The target is a globin-sensor domain-containing protein from bacteria, and the sequence here may be just one domain of it. The binding site is a patch where the end of a helix meets several glycine-rich loops, offering aromatic side chains to pack against and exposed backbone for hydrogen bonds.

Target sequence: MSRLSVRDLQVYLKQRTHEELAKDIVTLFRRFDAVKDYYQLQLDETSVKAITDRYKAVIRQEFFPERGFGKARLSVARRAITDCMKLVTSQHDIADLVLYYVEMGVEFTGAYGDIDEPFYNSMESMYERAAKFISQHNMQNQFAARCWKILRDTSGMGWGFHDRLSAIYDEYFEA

The starting design was a 67-residue minibinder: RRRRPPRGSEDRLRARIRRILREMERAGDDEFAREFQALMSQGLSEEQLRRMRIAAIRELLERQRRR

In silico complex, binder last:
């Protein structure tokens, strides 16, 4: 038997009464944290900060944990971004989270020096993704200063990192 | 067109190495940290210090990822 599709699920759900569907959703809510978070946001939009702060904490733990030294597993930190974006749709909160990842990488590099080229490539890619997203949604006034500070903080870093971020900043934030 | 830091970066480079070595000590890797400290006392060139910093941070990260 192959893995079920969305269409297979829809056929099944059409056979269920309203009461049965509600019970199914309550069962999912009790079993899965992601479903709890989904409905938390649906029922109380002020929860968005608490939820995004949990994902920022996952990112920060990779670079600057409260105890010990960070593992700097970039895939783990980036997965926190994609997982958060499954729940949070606010453009401002998405841009904030992506830039937070870049800020953590830049602070880590500032503390310990150049890591390797894949590290910088990841930071460059996410900085560009943030800048493009900010521009597409006309949020330049909200984020340009923060993006400039990130760029400034890369001064003196190797592998062409500063130059790449400078080019990205100029493309999206210079009038 | 990768760029290297300016000449005054040796002090920054040494400070970063010392910070990495302190993190090695906190993680219980004292013997490895002492080997690097001994190398630093030998009057290394800036190029040797750059290679040493990279080796140190890579080793620290590898050890952390195994825990």
């Amino acid at each position: 038997m192959s893995r079920l599709s969305v269409r297979d699920l829809q056929v099944y759900l059409k056979q269920r009464t309203h009461e049965e569907l509600a019970k199914d959703i309550v069962t999912l809510f009790r079993r899965f944290d992601a479903v709890k978070d989904y409905y938390q946001l649906q029922l109380d939009e002020t929860s968005v900060k608490a939820i995004t702060d949990r994902y920022k904490a996952v990112i920060r733990q990779e670079f600057f944990p409260e105890r010990g030294f960070g593992k700097a597993r970039l895939s783990v930190a980036r997965r926190a971004i994609t997982d958060c974006m499954k729940l949070v749709t606010s453009q401002h909160d998405i841009a904030d989270l992506v830039l937070y990842y870049v800020e953590m990488g830049v602070e880590f590099t500032g503390a310990y020096g150049d890591i390797d080229e894949p590290f910088y490539n990841s930071m460059e890619s996410m900085y560009e993704r943030a800048a493009k997203f900010i521009s597409q949604h006309n949020m330049q006034n909200q984020f340009a200063a923060r993006c400039w500070k990130i760029l400034r903080d890369t001064s003196g870093m190797g592998w062409g990192f500063h130059d790449r971020l400078s080019a990205i900043y100029d493309e999206y934030f210079e009038a | 067109r990768r760029r290297r830091p300016p000449r005054g970066s040796e002090d920054r480079l040494r400070a970063r190495i010392r910070r990495i070595l302190r993190e090695m000590e906190r993680a219980g890797d004292d013997e490895f940290a002492r080997e690097f400290q001994a190398l630093m006392s030998q009057g290394l060139s800036e190029e040797q210090l750059r290679r040493m910093r990279i080796a140190a941070i890579r080793e620290l990260l590898e050890r952390q990822r195994r825990r």

All structures and outcomes here come from computation, and no affinity was measured.

At the start, the binder's first helix lay along target residues Gly110 to Gly113 and reached over to Phe69. Its third helix ran from the target's Asp114 past Tyr112 and Phe69 to Lys71 and Ala72. A script chose the mutations, and each variant was built on and compared with the best design so far, called the working design.

## Variant 1: R2K and R19K

Swapping two arginines for lysines left computed binding about the same. In the binder's N-terminal loop, Arg2 had rested on the target's Trp159, while Lys2 found no lasting partner. On the first helix, Arg19 had touched the target's Ala111 and Tyr112, and Lys19 kept only Tyr112.

Elsewhere, the binder's Ile20 lost contact with Tyr112, and its Arg58 gained a hydrogen bond to the backbone of target Ile115. These shifts may have offset one another. The starting design remained the working design.

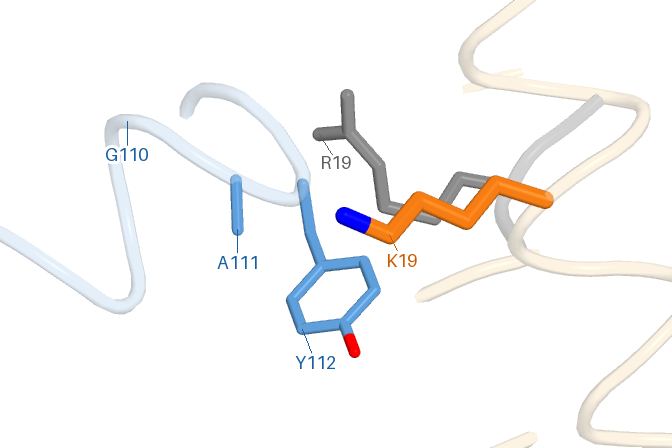
R19K near target Gly110, Ala111 and Tyr112, with the old side chain in gray, the new one in orange and the target's residues in blue. Each close-up shows one of several predicted models, with close polar atoms joined by dashes; the description keeps to bonds found in a majority of the models.

## Variant 2: R1K and R65W

This pair brought a large predicted loss and was dropped. Neither residue at binder position 1 held on to the target, which points toward position 65, on the third helix. Arg65 had lain against the target's Lys71 and hydrogen bonded to the backbone of Lys71 and Ala72. Trp65 only grazed Lys71 and Arg73.

Arginine carries several hydrogen bond donors at the end of a flexible chain, which suits the exposed carbonyls of a loop. A rigid indole probably could not reach them in the same way.

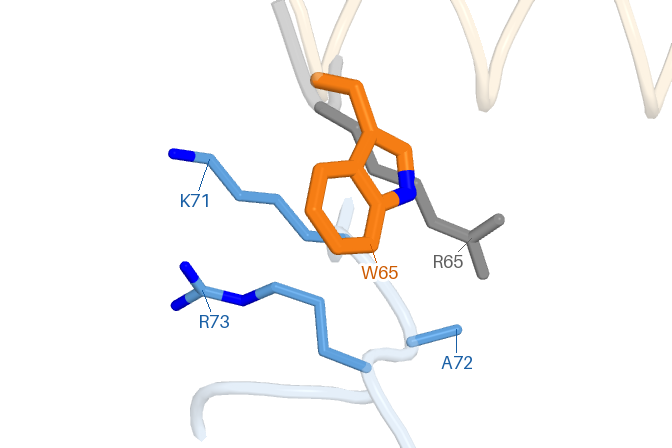
R65W beside target Lys71, Ala72 and Arg73.

## Variant 3: R16Q and Q64V

With R16Q and Q64V, the design was predicted to bind better. On the first helix, Gln16 did what Arg16 had done, hydrogen bonding to the backbone of target Gly110 and lying against Tyr112 and Gly113. That role evidently needed no positive charge.

On the third helix, Gln64 had touched the target's Phe69, and Val64 touched both Phe69 and Lys71. A small hydrophobic side chain plausibly suits an aromatic ring and the carbon stem of a lysine, though the credit cannot be divided between the mutations. Both entered the working design.

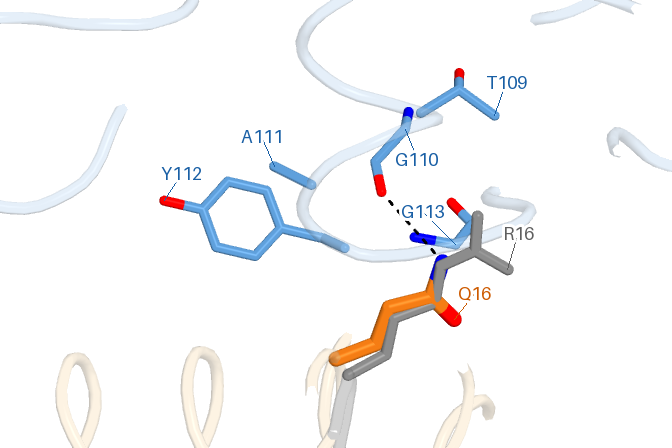
R16Q against the target stretch from Thr109 to Gly113.

## Variant 4: Q16V and V64F

Computed binding fell sharply with Q16V and V64F, and the pair was discarded. The variant could not be placed reliably on the target, so there were no new contacts to read. Valine's side chain cannot make the hydrogen bond that binder Gln16 made to target Gly110, and phenylalanine may have been too bulky for Val64's place beside target Phe69 and Lys71.

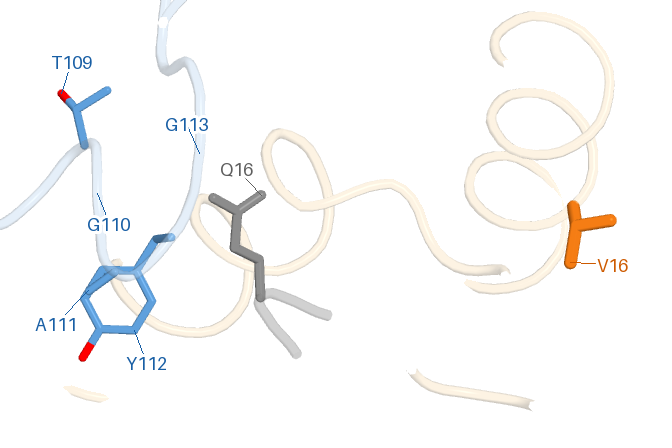
Q16V laid onto the earlier design's pose, near target Thr109 to Gly113.

## Variant 5: Q16S and V64Y

Serine at 16 and tyrosine at 64 were also predicted to bind far worse, and neither was kept. Again, no trustworthy complex emerged. Serine can donate a hydrogen bond but may be too short to reach the target's Gly110, while tyrosine put another large ring where the binder's Val64 had fitted. As before, either change could have been responsible.

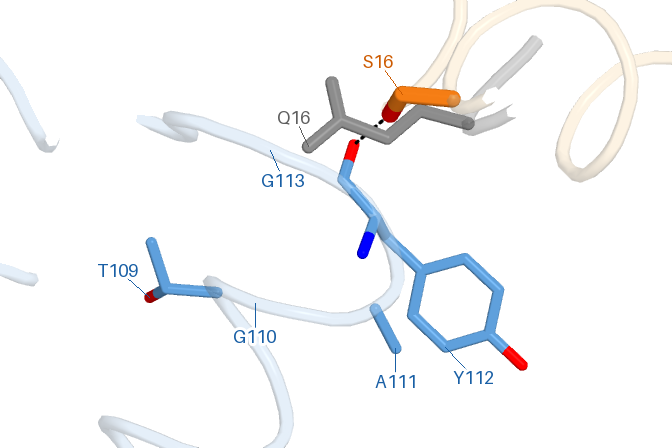
Q16S with target residues Thr109 to Gly113.

## Variant 6: R19F and V64I

The result of R19F with V64I was a large predicted loss, leaving the working design unchanged. In that design, binder Arg19 hydrogen bonded to the backbone of target Ala111 and touched Ala111 and Tyr112. Phe19 gave up the bond and settled against Phe69 and Tyr112. Ile64 kept valine's partners, Phe69 and Lys71.

The whole binder shifted. Its Gln16 gained a backbone bond to Ala111, and its Ile54 and Ile57 picked up target Asp114 and Ile115, respectively. But Gln16 and Ile20 came off Tyr112, and binder Arg53 lost its bond to that residue's backbone. The new contacts apparently did not make up for a looser hold around Tyr112.

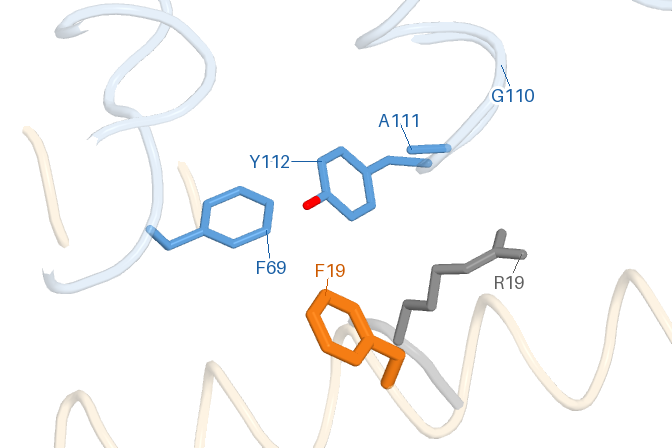
R19F among target Phe69, Gly110, Ala111 and Tyr112.

## Variant 7: S9Q and E23H

These two first-helix mutations made no real difference to predicted binding and were not adopted. Ser9 had no persistent contact, whereas the longer Gln9 hydrogen bonded to the backbone of target Gly156. His23 kept Glu23's contact with target Phe69, and also touched and hydrogen bonded to Tyr112.

The contacts do not explain the flat result. One possibility is that exposed hydrogen bonds add little, since they replace bonds to water.

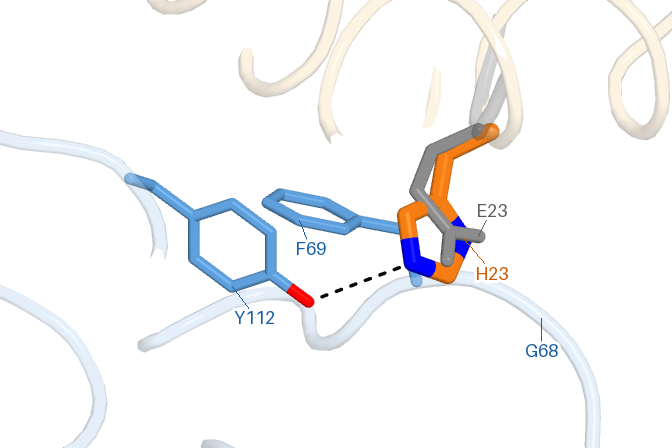
E23H next to target Gly68, Phe69 and Tyr112.

## Variant 8: I20W and R65Y

Introducing I20W and R65Y sent computed binding steeply down, and the variant was set aside. Its position on the target was uncertain. Binder Ile20 had sat against target Tyr112, where tryptophan may not have had room. Tyr65, meanwhile, offered a lone hydroxyl in place of the arginine group that had gripped the backbone of target Lys71 and Ala72.

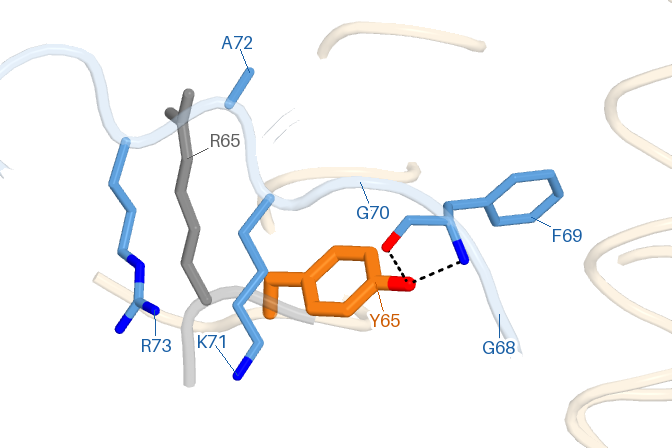
R65Y beside the target loop from Gly68 to Arg73.

## Variant 9: R58M and R65S

The variant carrying R58M and R65S was predicted to bind worse and went no further. On the third helix, Arg58 had only brushed the target's Ile115 and Asp116, and Met58 made firmer contact with Ile115. The short Ser65, however, lost all of arginine's hold on target Lys71 and Ala72.

Binder Leu61 also slipped off Lys71, although the backbone of binder Arg67 formed a hydrogen bond to it. The losses along this loop seem to have outweighed the additions.

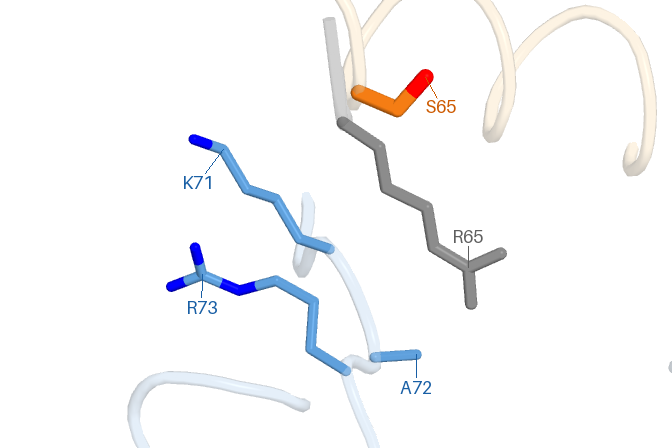
R65S near target Lys71, Ala72 and Arg73.

## Variant 10: R19L and R65M

Computed binding went down with R19L and R65M, so both arginines stayed. Leu19 still touched the target's Ala111 and Tyr112, and Met65 lay against Lys71 and Arg73, but neither side chain could hydrogen bond to the backbone. Binder Ile57 also lost contact with Tyr112. Replacing arginine with a hydrophobic chain preserved much of the packing, which suggests that the polar tip mattered at one or both positions.

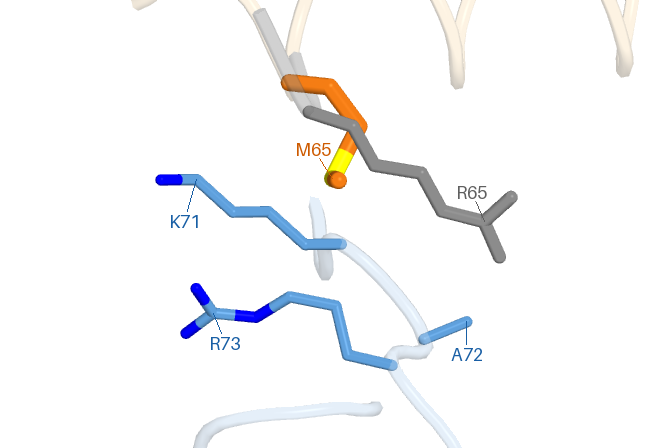
R65M alongside target Lys71, Ala72 and Arg73.

## Variant 11: Q16Y and R53K

Predicted binding held roughly steady with Q16Y and R53K, and the working design stayed as it was. Tyr16 kept the hydrogen bond to target Gly110 and the contacts with Tyr112 and Gly113, and added Ala111. On the third helix, Lys53 reproduced Arg53's bonds to the backbone of target Tyr112 and Asp114, along with its packing against Gly113 and Asp114. Binder Ile20 lost touch with Tyr112.

Both positions seemed to accept another long hydrogen bond donor. Lysine also preserved the positive charge beside the acidic Asp114.

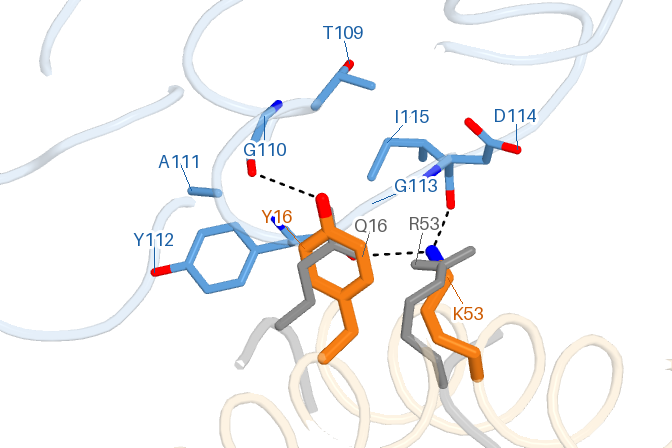
Q16Y and R53K along the target stretch from Thr109 to Ile115.

## Variant 12: R53D and L60I

A large predicted loss followed R53D and L60I, and both were rejected. No dependable binding arrangement was found. Aspartate at binder position 53 cannot donate arginine's hydrogen bonds, and it would bring a negative charge toward the target's Asp114. That is the likelier cause, but the branched Ile60 may also have disturbed Leu60's fit against target Phe69.

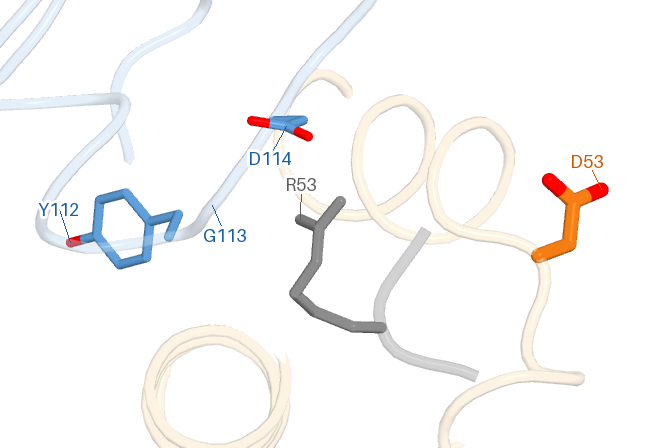
R53D laid onto the earlier design's pose, near target Tyr112, Gly113 and Asp114.

## Variant 13: E23S and I57M

This combination was predicted to bind far worse and was not carried forward. Ser23 still touched the target's Phe69, as Glu23 had. On the third helix, Met57 kept Ile57's contacts with target Phe69 and Tyr112 and extended to Phe108 and Ile115. Binder Arg67 also gained a hydrogen bond from its backbone to target Lys71.

Nothing in these contacts accounts for the drop. Touching more of the target did not guarantee better computed binding.

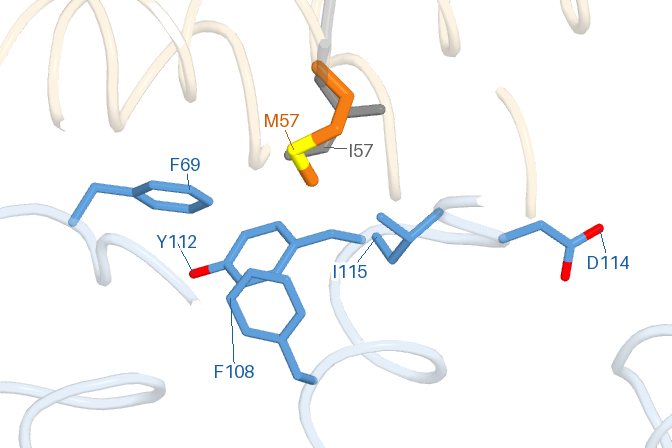
I57M among target Phe69, Phe108, Tyr112, Asp114 and Ile115.

## Variant 14: R53S and L61V

Shortening both of these third-helix side chains cut computed binding sharply, and the variant was dropped. It had no convincing placement on the target. Ser53 probably could not span the distance to the backbone of target Tyr112 and Asp114, and Val61 may have fallen short of Leu61's partners, Phe69 and Lys71. Since serine is neutral, charge repulsion need not be the only way to upset position 53.

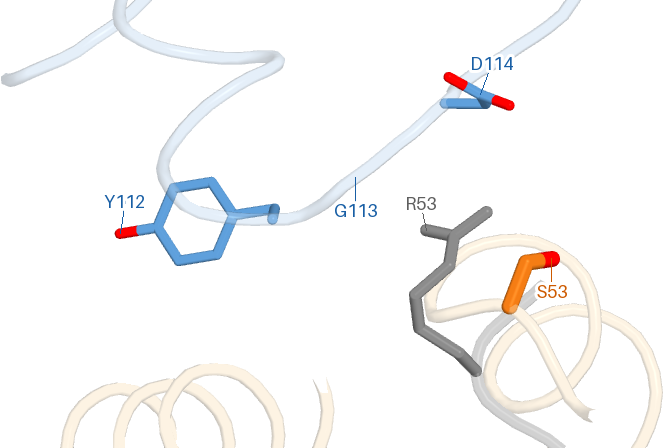
R53S laid onto the earlier design's pose, facing target Tyr112, Gly113 and Asp114.

## Variant 15: E23R and R65K

E23R and R65K together produced a large predicted loss, and neither was retained. The complex was too uncertain for its contacts to be read. Arg23 reversed the charge beside target Phe69, in a binder already rich in arginine. Lys65 kept its charge but lacked the broad, flat group that had bridged the backbone of target Lys71 and Ala72. Lysine had been tolerated at positions 19 and 53, but this pair left its suitability at 65 in doubt.

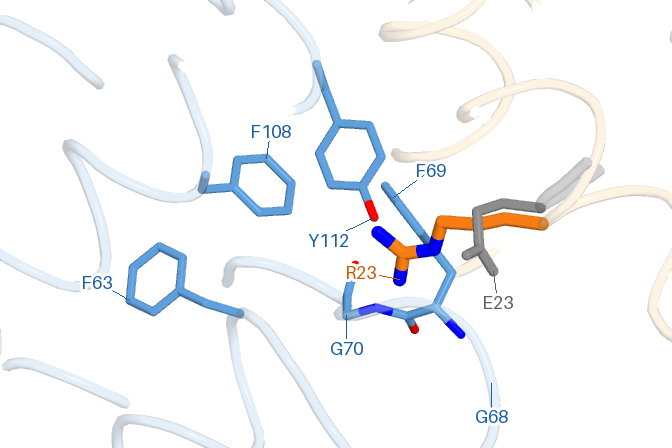
E23R laid onto the earlier design's pose, near target Phe69, Phe108 and Tyr112.

## Variant 16: V64Y and R65L

Computed binding dropped a long way with V64Y and R65L, so the working design stood. No reliable complex was obtained here either. The pair combined two features of earlier predicted losses: a large ring at binder position 64, facing target Phe69 and Lys71, and a side chain at 65 unable to hydrogen bond to the loop.

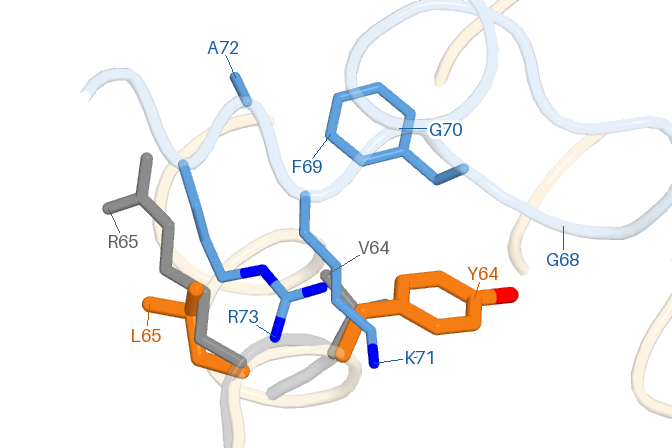
V64Y and R65L by the target loop from Gly68 to Arg73.

## Variant 17: D29M and I57L

D29M with I57L gave a predicted gain, and both joined the working design. Position 29, in a binder loop, made no stable target contact as either aspartate or methionine. Leu57 touched the same target rings as Ile57, those of Phe69 and Tyr112, and binder Arg3 newly rested on target Trp159.

Leucine branches farther from the backbone and favors helices more than isoleucine, so it may have fitted the rings better or steadied the third helix. The contacts do not settle this, and an indirect effect of Met29 remains possible.

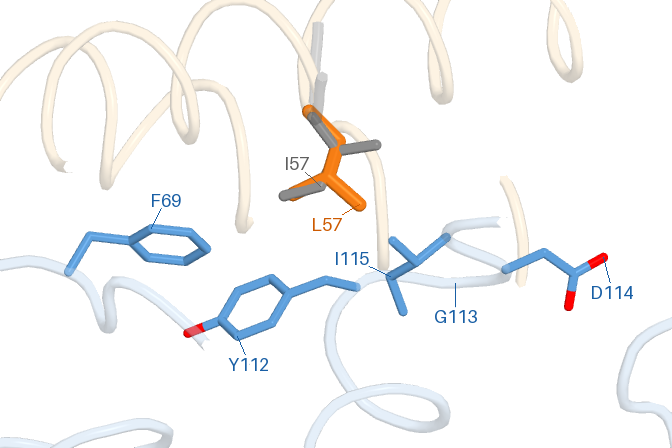
I57L with target Phe69, Tyr112, Gly113, Asp114 and Ile115.

## The final design

The best design overall was variant 17, which carried R16Q, D29M, I57L and Q64V. It was predicted to bind far better than the starting design, and its interface was modelled with confidence.

Final sequence: RRRRPPRGSEDRLRAQIRRILREMERAGMDEFAREFQALMSQGLSEEQLRRMRIAALRELLERVRRR

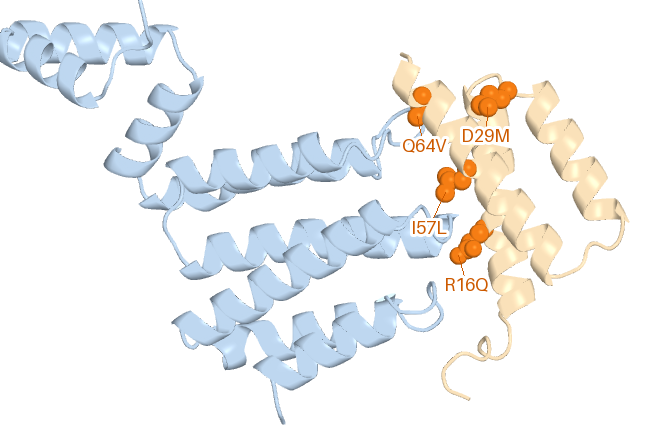
The whole final complex, with the target in pale blue, the binder in pale orange and the side chains that differ from the start as orange spheres.

## What this target wants

The predictions favor moderately sized hydrophobic side chains around the target's Phe69 and Tyr112. In the final binder, Leu57 touched both rings, Ile20 met Tyr112, and Leu60, Leu61 and Val64 gathered on Phe69, with the last two also reaching Lys71.

Around that core, they favor long donors that reach the target's backbone: Gln16 to Gly110, Arg19 to Ala111, Arg53 to Tyr112 and Asp114, and Arg65 to Lys71 and Ala72. Tyrosine at 16 and lysine at 19 or 53 appeared tolerable, while every variant that replaced Arg65 was predicted to bind worse.

Because mutations came in pairs, the warnings for individual positions are inferences. The predictions argue against short side chains at binder positions 16 and 53, negative charge at 53, purely hydrophobic residues at 19, and large rings at 20 or 64. They favor preserving the backbone hydrogen bonds and the fit around Phe69 and Tyr112 over simply adding contacts.